# Shaping a nanobody against a ferredoxin family protein

The nanobody covers a patch of two short helices and their neighbouring loops on a ferredoxin family protein from the Terrabacteria group. The surface mixes hydrophobic and charged side chains, and the starting design also reaches the target's N-terminal segment. All structures and binding effects here are predicted by computation, not measured in a laboratory.

Target: MSKEHGAEPKKRPDAVGEAAQADKAPPVSIKAEWCKACGICVEFCPLKVFDTDEESRPVIARPEACSLCRICEQLCPDFAIRVRRDKEREPDK

Starting nanobody: QVQLQESGGGLVQAGGSLRLSCAASGITSNDNYWAWYRQTPGKQRERIAIISSRGKTLYVDSVKGRFTISRDDAKNTMYLQMNSLIPEDTAVYYCNLILIDGHELYEFWGRGTQVTVSS

The predicted pose of the binder on its target:
Amino acid sequence: MSKEHGAEPKKRPDAVGEAAQADKAPPVSIKAEWCKACGICVEFCPLKVFDTDEESRPVIARPEACSLCRICEQLCPDFAIRVRRDKEREPDK
Amino acid sequence: QVQLQESGGGLVQAGGSLRLSCAASGITSNDNYWAWYRQTPGKQRERIAIISSRGKTLYVDSVKGRFTISRDDAKNTMYLQMNSLIPEDTAVYYCNLILIDGHELYEFWGRGTQVTVSS
């Protein structure tokens, strides 16, 4: 209960309008050799960055939609996903 | 303004059951994700269950098989059915909602509800 009470809206700290700029590193990457094709990142990405290929593996289909929220990184049981960190946009927590 | 209200917490004996509810008001988006978190004193808040906009669920191992997250979109309400409770489940339980509006995510938290499991 220690924070601001109620459901006061906050943008996620990593929500940037141009997360997939051409001059920057890709917003998300997948280490294929670690990935077990569990489908978690595809299902739980709110902005639907990933699709599934014919072998049930994640494909980064819409990198420009990524908000750098890190949900996929946090949920991946095999630690196969890394989300880019922009130092100037570091979360306050 | 979106507001979240948890209910259903309380004191229960080990082996017992509780059902938590989280009702949202002010929702304007049908595309949303819900989660339950819990926090014990001295520890970081942990996500224990999440349910996608399409109803798919994921649980941490410590609650898998005992807890069930569900949603009723007509009522803008999420539930956590908690069975076979053990004292280690004692915590403050928090409702979490992520709304999608265009390219932006908005995150909301409830105030939390105490669950105490006595031996």

Numbering runs sequentially along each chain rather than following an antibody scheme. Replacements are always in the nanobody, and each mutant is compared with its parent, the best design so far.

## 1. What does R54K+F108N do?

This mutant ranks lower. In CDR2, R54 forms a salt bridge with target E43, which lysine only grazes. In CDR3, F108 lies against target E8 and P9, while the small, polar asparagine finds no lasting partner. The nanobody shifts and also loses contacts with target K11 and R12. Either replacement could be responsible.

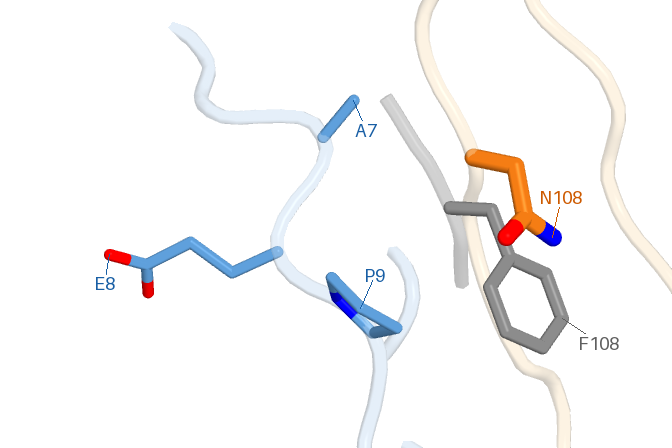
F108N near target A7, E8 and P9, with the old side chain gray, the new one orange and target residues blue. The close-ups each come from a single predicted structure, whose polar contacts are dashed; the text counts only contacts that most of the models share.

## 2. How does L105Y fare?

The modelled interaction gets much weaker. The parent's L105, in CDR3, nestles among target R12, P46, L47 and C69. With tyrosine there, no reliable binding geometry emerges, which suggests that this largely nonpolar site suits leucine better than a long ring with a polar tip.

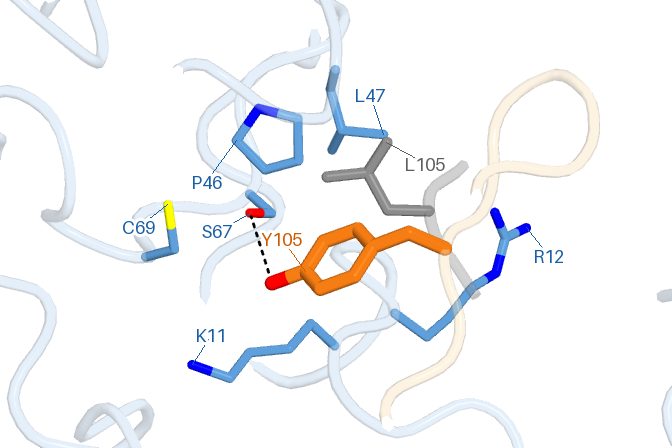
L105Y with target R12, P46, L47 and C69.

## 3. What happens with S52A+T57G?

The pair is expected to hurt badly, and the nanobody's placement becomes uncertain. In CDR2, S52 hydrogen-bonds to target E43 and sits against both E43 and F44, while T57 only brushes F44. Alanine lacks the hydroxyl for that bond, and glycine may loosen the loop.

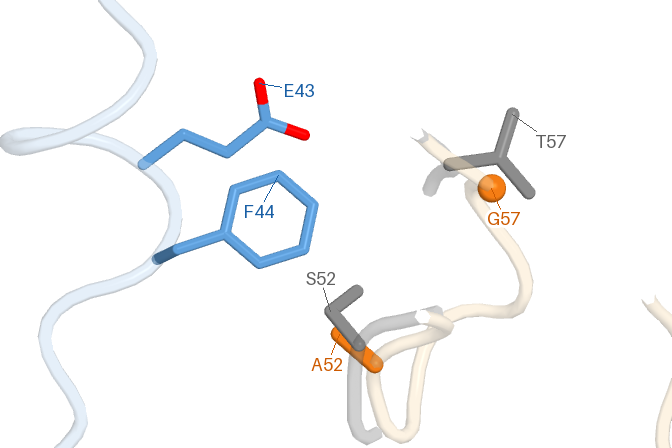
S52A+T57G beside target E43 and F44.

## 4. How does D31E+L58I+E107D compare?

It ranks lower, with a shifted pose. Position 31 in CDR1 keeps its salt bridge to target K48. At CDR2 position 58, isoleucine retains target I40 and F44 but loses L75. In CDR3, the shorter D107 loses E107's salt bridge to target R12 and backbone hydrogen bond to K10. Even conservative replacements can alter reach.

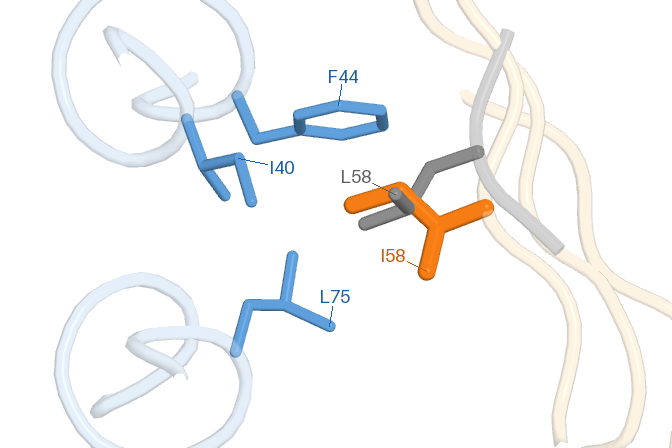
L58I with target I40, F44 and L75.

## 5. What comes of I50R+L105R?

These replacements are predicted to destabilize the complex severely, leaving no dependable pose. The parent's I50, in CDR2, rests on target F44, and L105 contacts target P46, L47 and C69. Burying a charge at either hydrophobic site is probably costly.

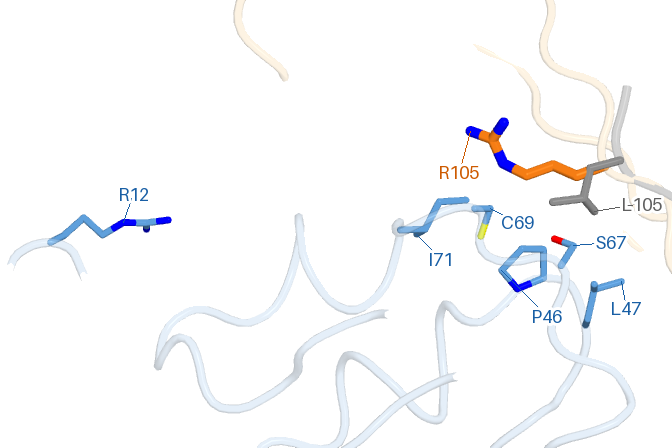
L105R with target R12, P46, L47 and C69.

## 6. What is the effect of K56R+H103Y?

The modelled interaction gets weaker. In CDR2, R56 keeps lysine's contact with target E43, adds F44 and hydrogen-bonds to the backbone of target C38. CDR3 position 103 only skims target L47 before and after. As the pose moves, the nanobody's I50 gains target L75, but E104 and L105 lose target K11 and R12, respectively.

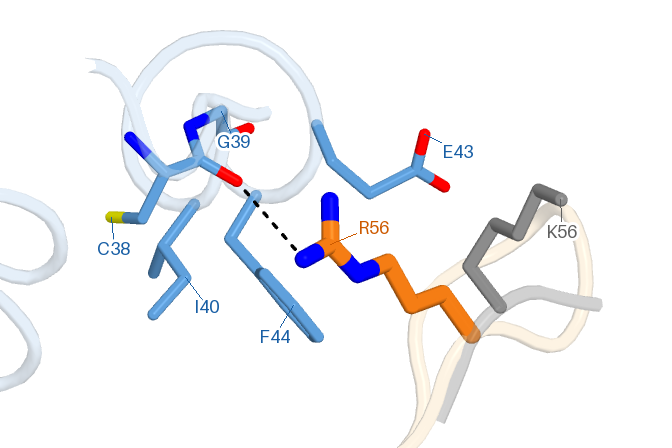
K56R with target C38, E43 and F44.

## 7. Where does K56H+E107Q rank?

It ranks below the parent, and its pose is uncertain. Histidine is shorter than lysine and usually neutral, so it may suit acidic target E43 less well. Glutamine lacks the charge that pairs E107 with target R12.

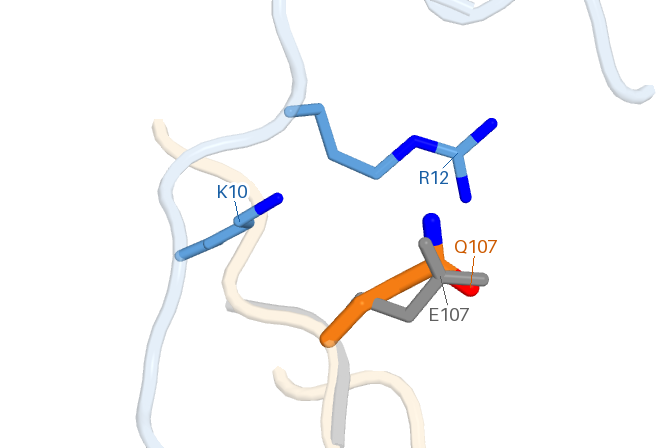
E107Q laid onto the parent's pose, near target K10 and R12.

## 8. What does K56R+G102Y change?

This mutant ranks higher and becomes the parent. R56 again reaches target F44 and the C38 backbone, and I50 gains target L75. In CDR3, G102 grazes target L47, whereas tyrosine makes no steady contact. The nanobody's Y33 trades a hydrogen bond to the target E43 backbone for one to K48, and L105 loses target R12. Since K56R also appears in a lower-ranking mutant, its extra contacts alone do not explain the gain.

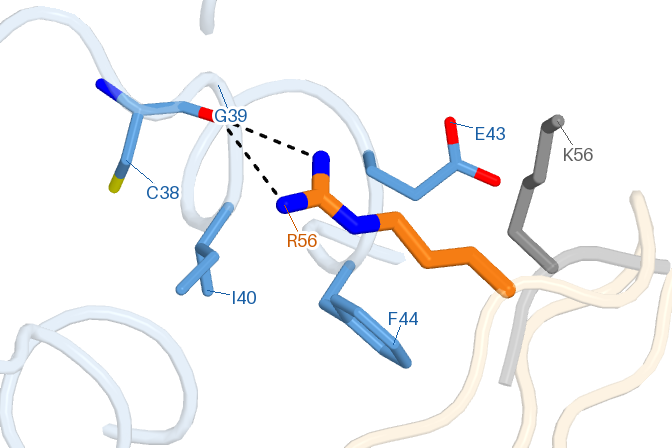
K56R with target C38, G39, I40, E43 and F44.

## 9. How does S52L+L105R+E107I turn out?

It ranks far lower, with no trustworthy pose. Leucine cannot supply S52's hydrogen bond to target E43, and arginine brings a charge to the site formed by target P46, L47 and C69. E107 has no stable contact in this parent, so the other replacements are likelier causes.

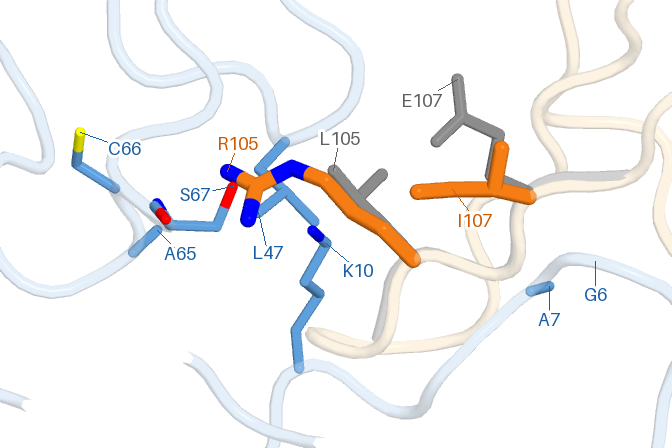
L105R+E107I laid onto the parent's pose, near target K10, L47 and S67.

## 10. What follows from I100V+D101E+H103G?

These CDR3 replacements are expected to help, and all three are carried forward. I100 contacts target P46, while the smaller valine contacts both P46 and L47. Position 101 still has no steady partner, and 103 still just skims target L47. The loop may fit more closely, though no single replacement can be credited.

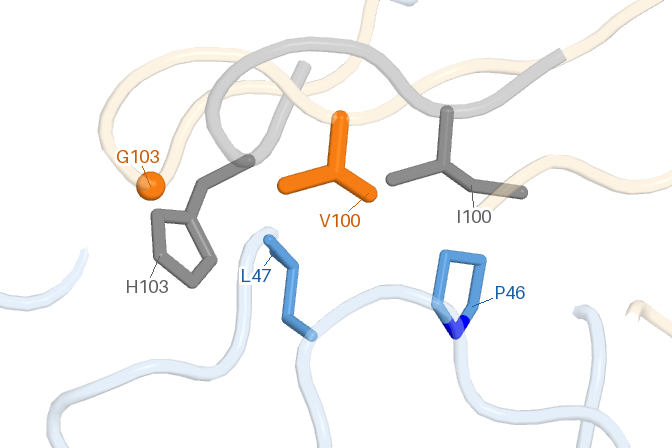
I100V+H103G beside target P46 and L47.

## 11. What about G103K+F108Y?

The ranking is essentially unchanged, so the parent stays. Lysine, like glycine, only brushes target L47, and neither aromatic residue at 108 holds a target contact. Both positions appear peripheral in this parent.

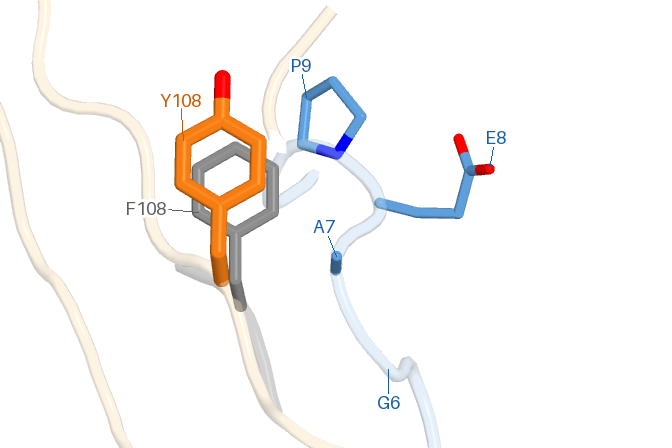
F108Y near target G6, A7, E8 and P9.

## 12. What does I98V do?

It is predicted to stabilize the complex, and this mutant becomes the parent. Trimming one carbon from this CDR3 residue reduces its packing against target P46 to a light touch. The nanobody shifts so that Y33 and I50 both meet target I71, while Y33 gives up target F44 and K48. The smaller side chain may let its neighbours settle onto the hydrophobic helix surface.

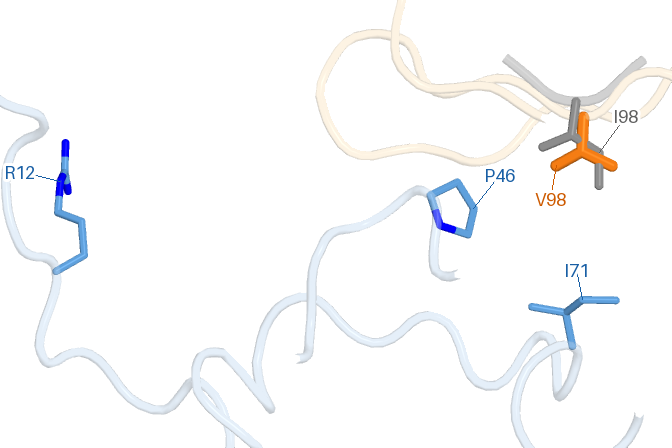
I98V with target R12, P46 and I71.

## 13. How does L58W compare?

The modelled interaction becomes far weaker. Tryptophan keeps target F44 and L75 and adds a hydrogen bond to the L75 backbone, but it loses target I40. The pose changes, separating the nanobody's L105 from target C69. The bulky ring probably disturbs more packing than its new bond repays.

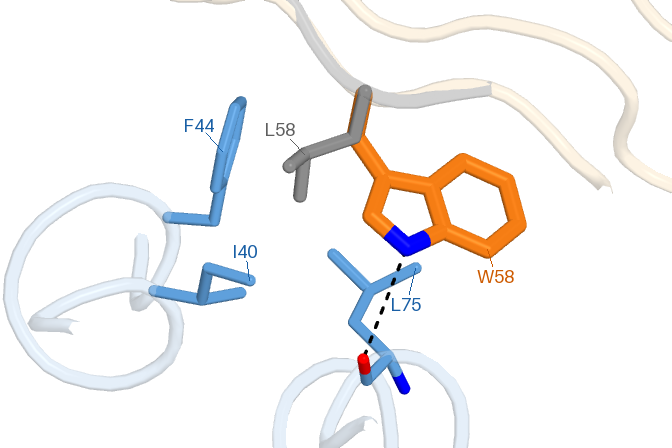
L58W with target I40, F44 and L75, the old binder laid onto the new pose.

## 14. What happens with Y33W+S52V+V100L?

The mutant ranks much lower and cannot be placed reliably. In the parent, Y33 lies against target P46 and I71, V100 against P46 and L47, and S52 bonds to target E43. All three side chains grow, possibly crowding the interface, and serine's hydroxyl is lost.

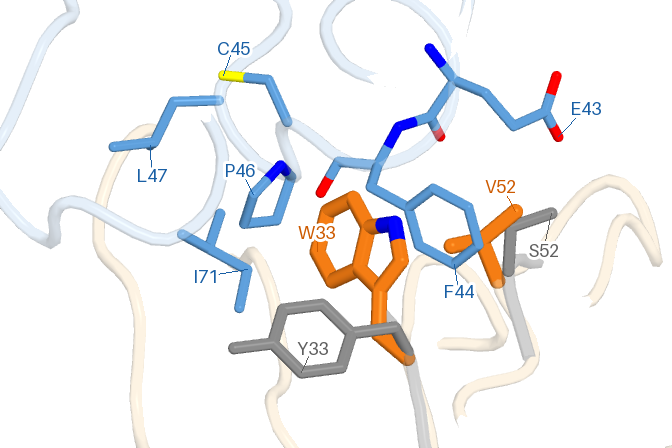
Y33W+S52V laid onto the parent's pose, near target E43, F44, P46 and I71.

## 15. How does I50P+S52A fare?

This combination is expected to hurt considerably. Of I50's target partners, F44, I71 and L75, proline keeps only F44. Alanine also retains F44 but loses both the packing and the hydrogen bond with target E43. The pose shifts, and proline may additionally distort the nanobody's strand.

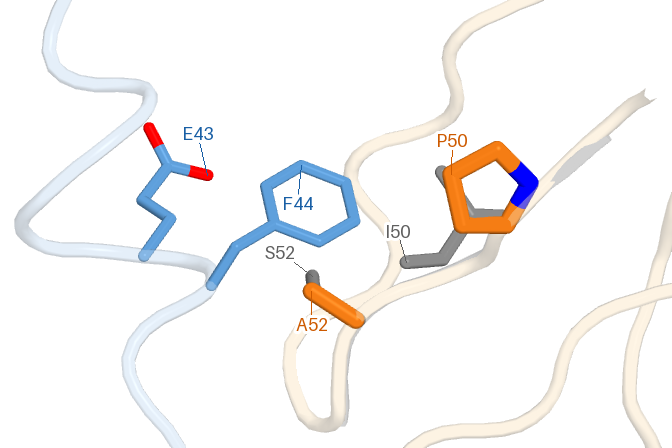
I50P+S52A with target E43 and F44, the old binder laid onto the new pose.

## 16. What is the effect of R54L+L105E?

A large destabilization of the complex is predicted. Position 54 still rests against target E43, but without a complementary charge. E105 keeps target P46 and L47 and hydrogen-bonds to S67, yet loses C69. The shifted nanobody gains packing elsewhere, including Y33 on target F44, but this apparently cannot offset the altered charges.

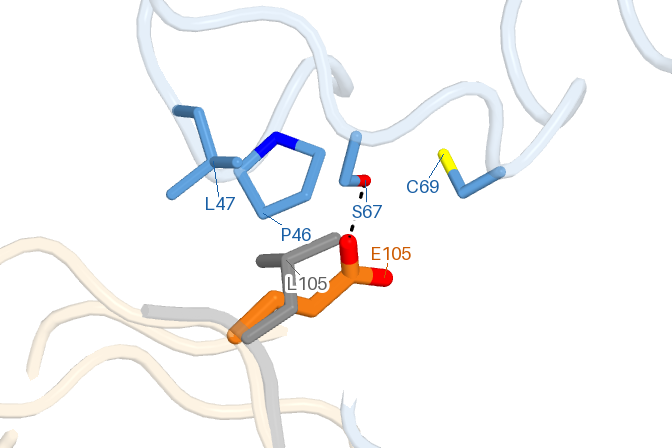
L105E with target P46, L47, S67 and C69, the old binder laid onto the new pose.

## 17. Where does Y33I+G103Y rank?

It ranks lower. Isoleucine at 33 keeps target P46 but contacts F44 in place of I71, and the nanobody's I50 also loses I71 as the pose moves. Position 103 still only grazes target L47. Losing the I71 contacts is a plausible cause.

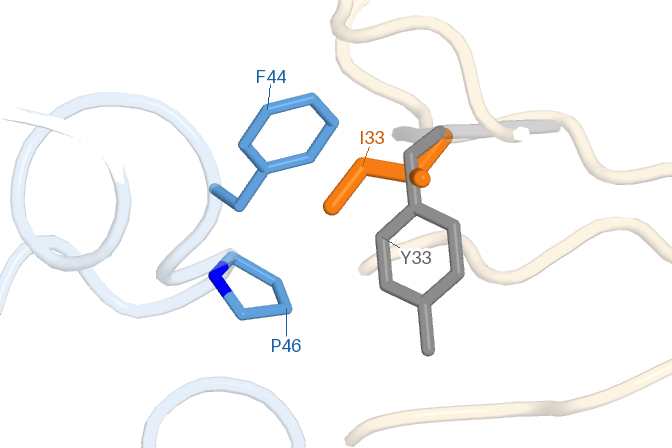
Y33I with target F44 and P46, the old binder laid onto the new pose.

## 18. What comes of I51E+R56L+V100F?

The modelled interaction gets much weaker, and no convincing pose remains. Leucine cannot make R56's side-chain hydrogen bond to the target C38 backbone, and phenylalanine may be too large beside target P46 and L47. I51, in CDR2, hardly meets target F44, so a charge there may instead disturb the nanobody's own packing.

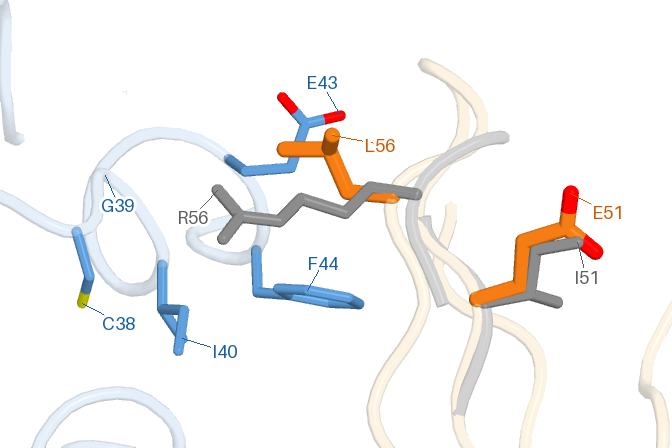
R56L+I51E laid onto the parent's pose, near target C38, E43 and F44.

## What does this target want from a binder?

The best design is the mutant from trial 12, which carries K56R+I98V+V100's replacement I100V together with D101E+G102Y+H103G. It ranks far above the start, and its interface is predicted with confidence.

Final nanobody: QVQLQESGGGLVQAGGSLRLSCAASGITSNDNYWAWYRQTPGKQRERIAIISSRGRTLYVDSVKGRFTISRDDAKNTMYLQMNSLIPEDTAVYYCNLVLVEYGELYEFWGRGTQVTVSS

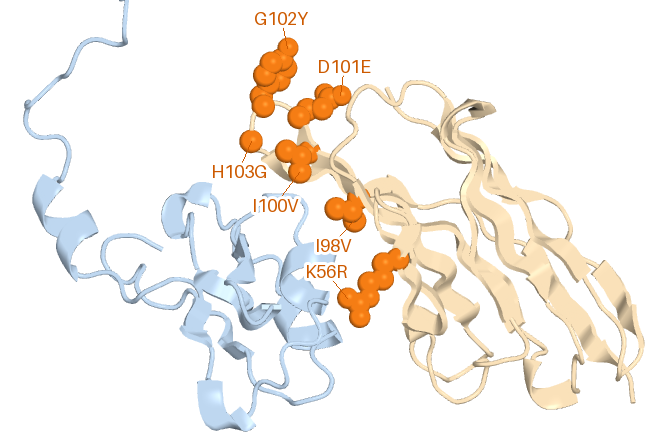
The final complex, with the target pale blue, the binder pale orange and side chains that differ from the start as orange spheres.

The predictions favor close hydrophobic packing over target I40, F44, P46, L47, C69, I71 and L75. On the nanobody, this means leucine at 58 and 105, isoleucine at 50, tyrosine at 33, and compact valines at 98 and 100. Single replacements support the choices at 58, 98 and 105, while the others rest on combined changes.

Around that core, the favored design places small, hydrogen-bonding S52 and basic R54 and R56 beside target E43, with R56 also bonding to the target C38 backbone. The nanobody's D31 pairs with target K48, and its framework R47 bonds to target Q74. No steady contact with the target's N-terminal segment remains.

The predictions argue against large rings at nanobody positions 58 and 105 and, less directly, against charges at 50 or 105 and the loss of the hydroxyl at 52. They do not favor an extra hydrogen bond that comes at the expense of the hydrophobic fit.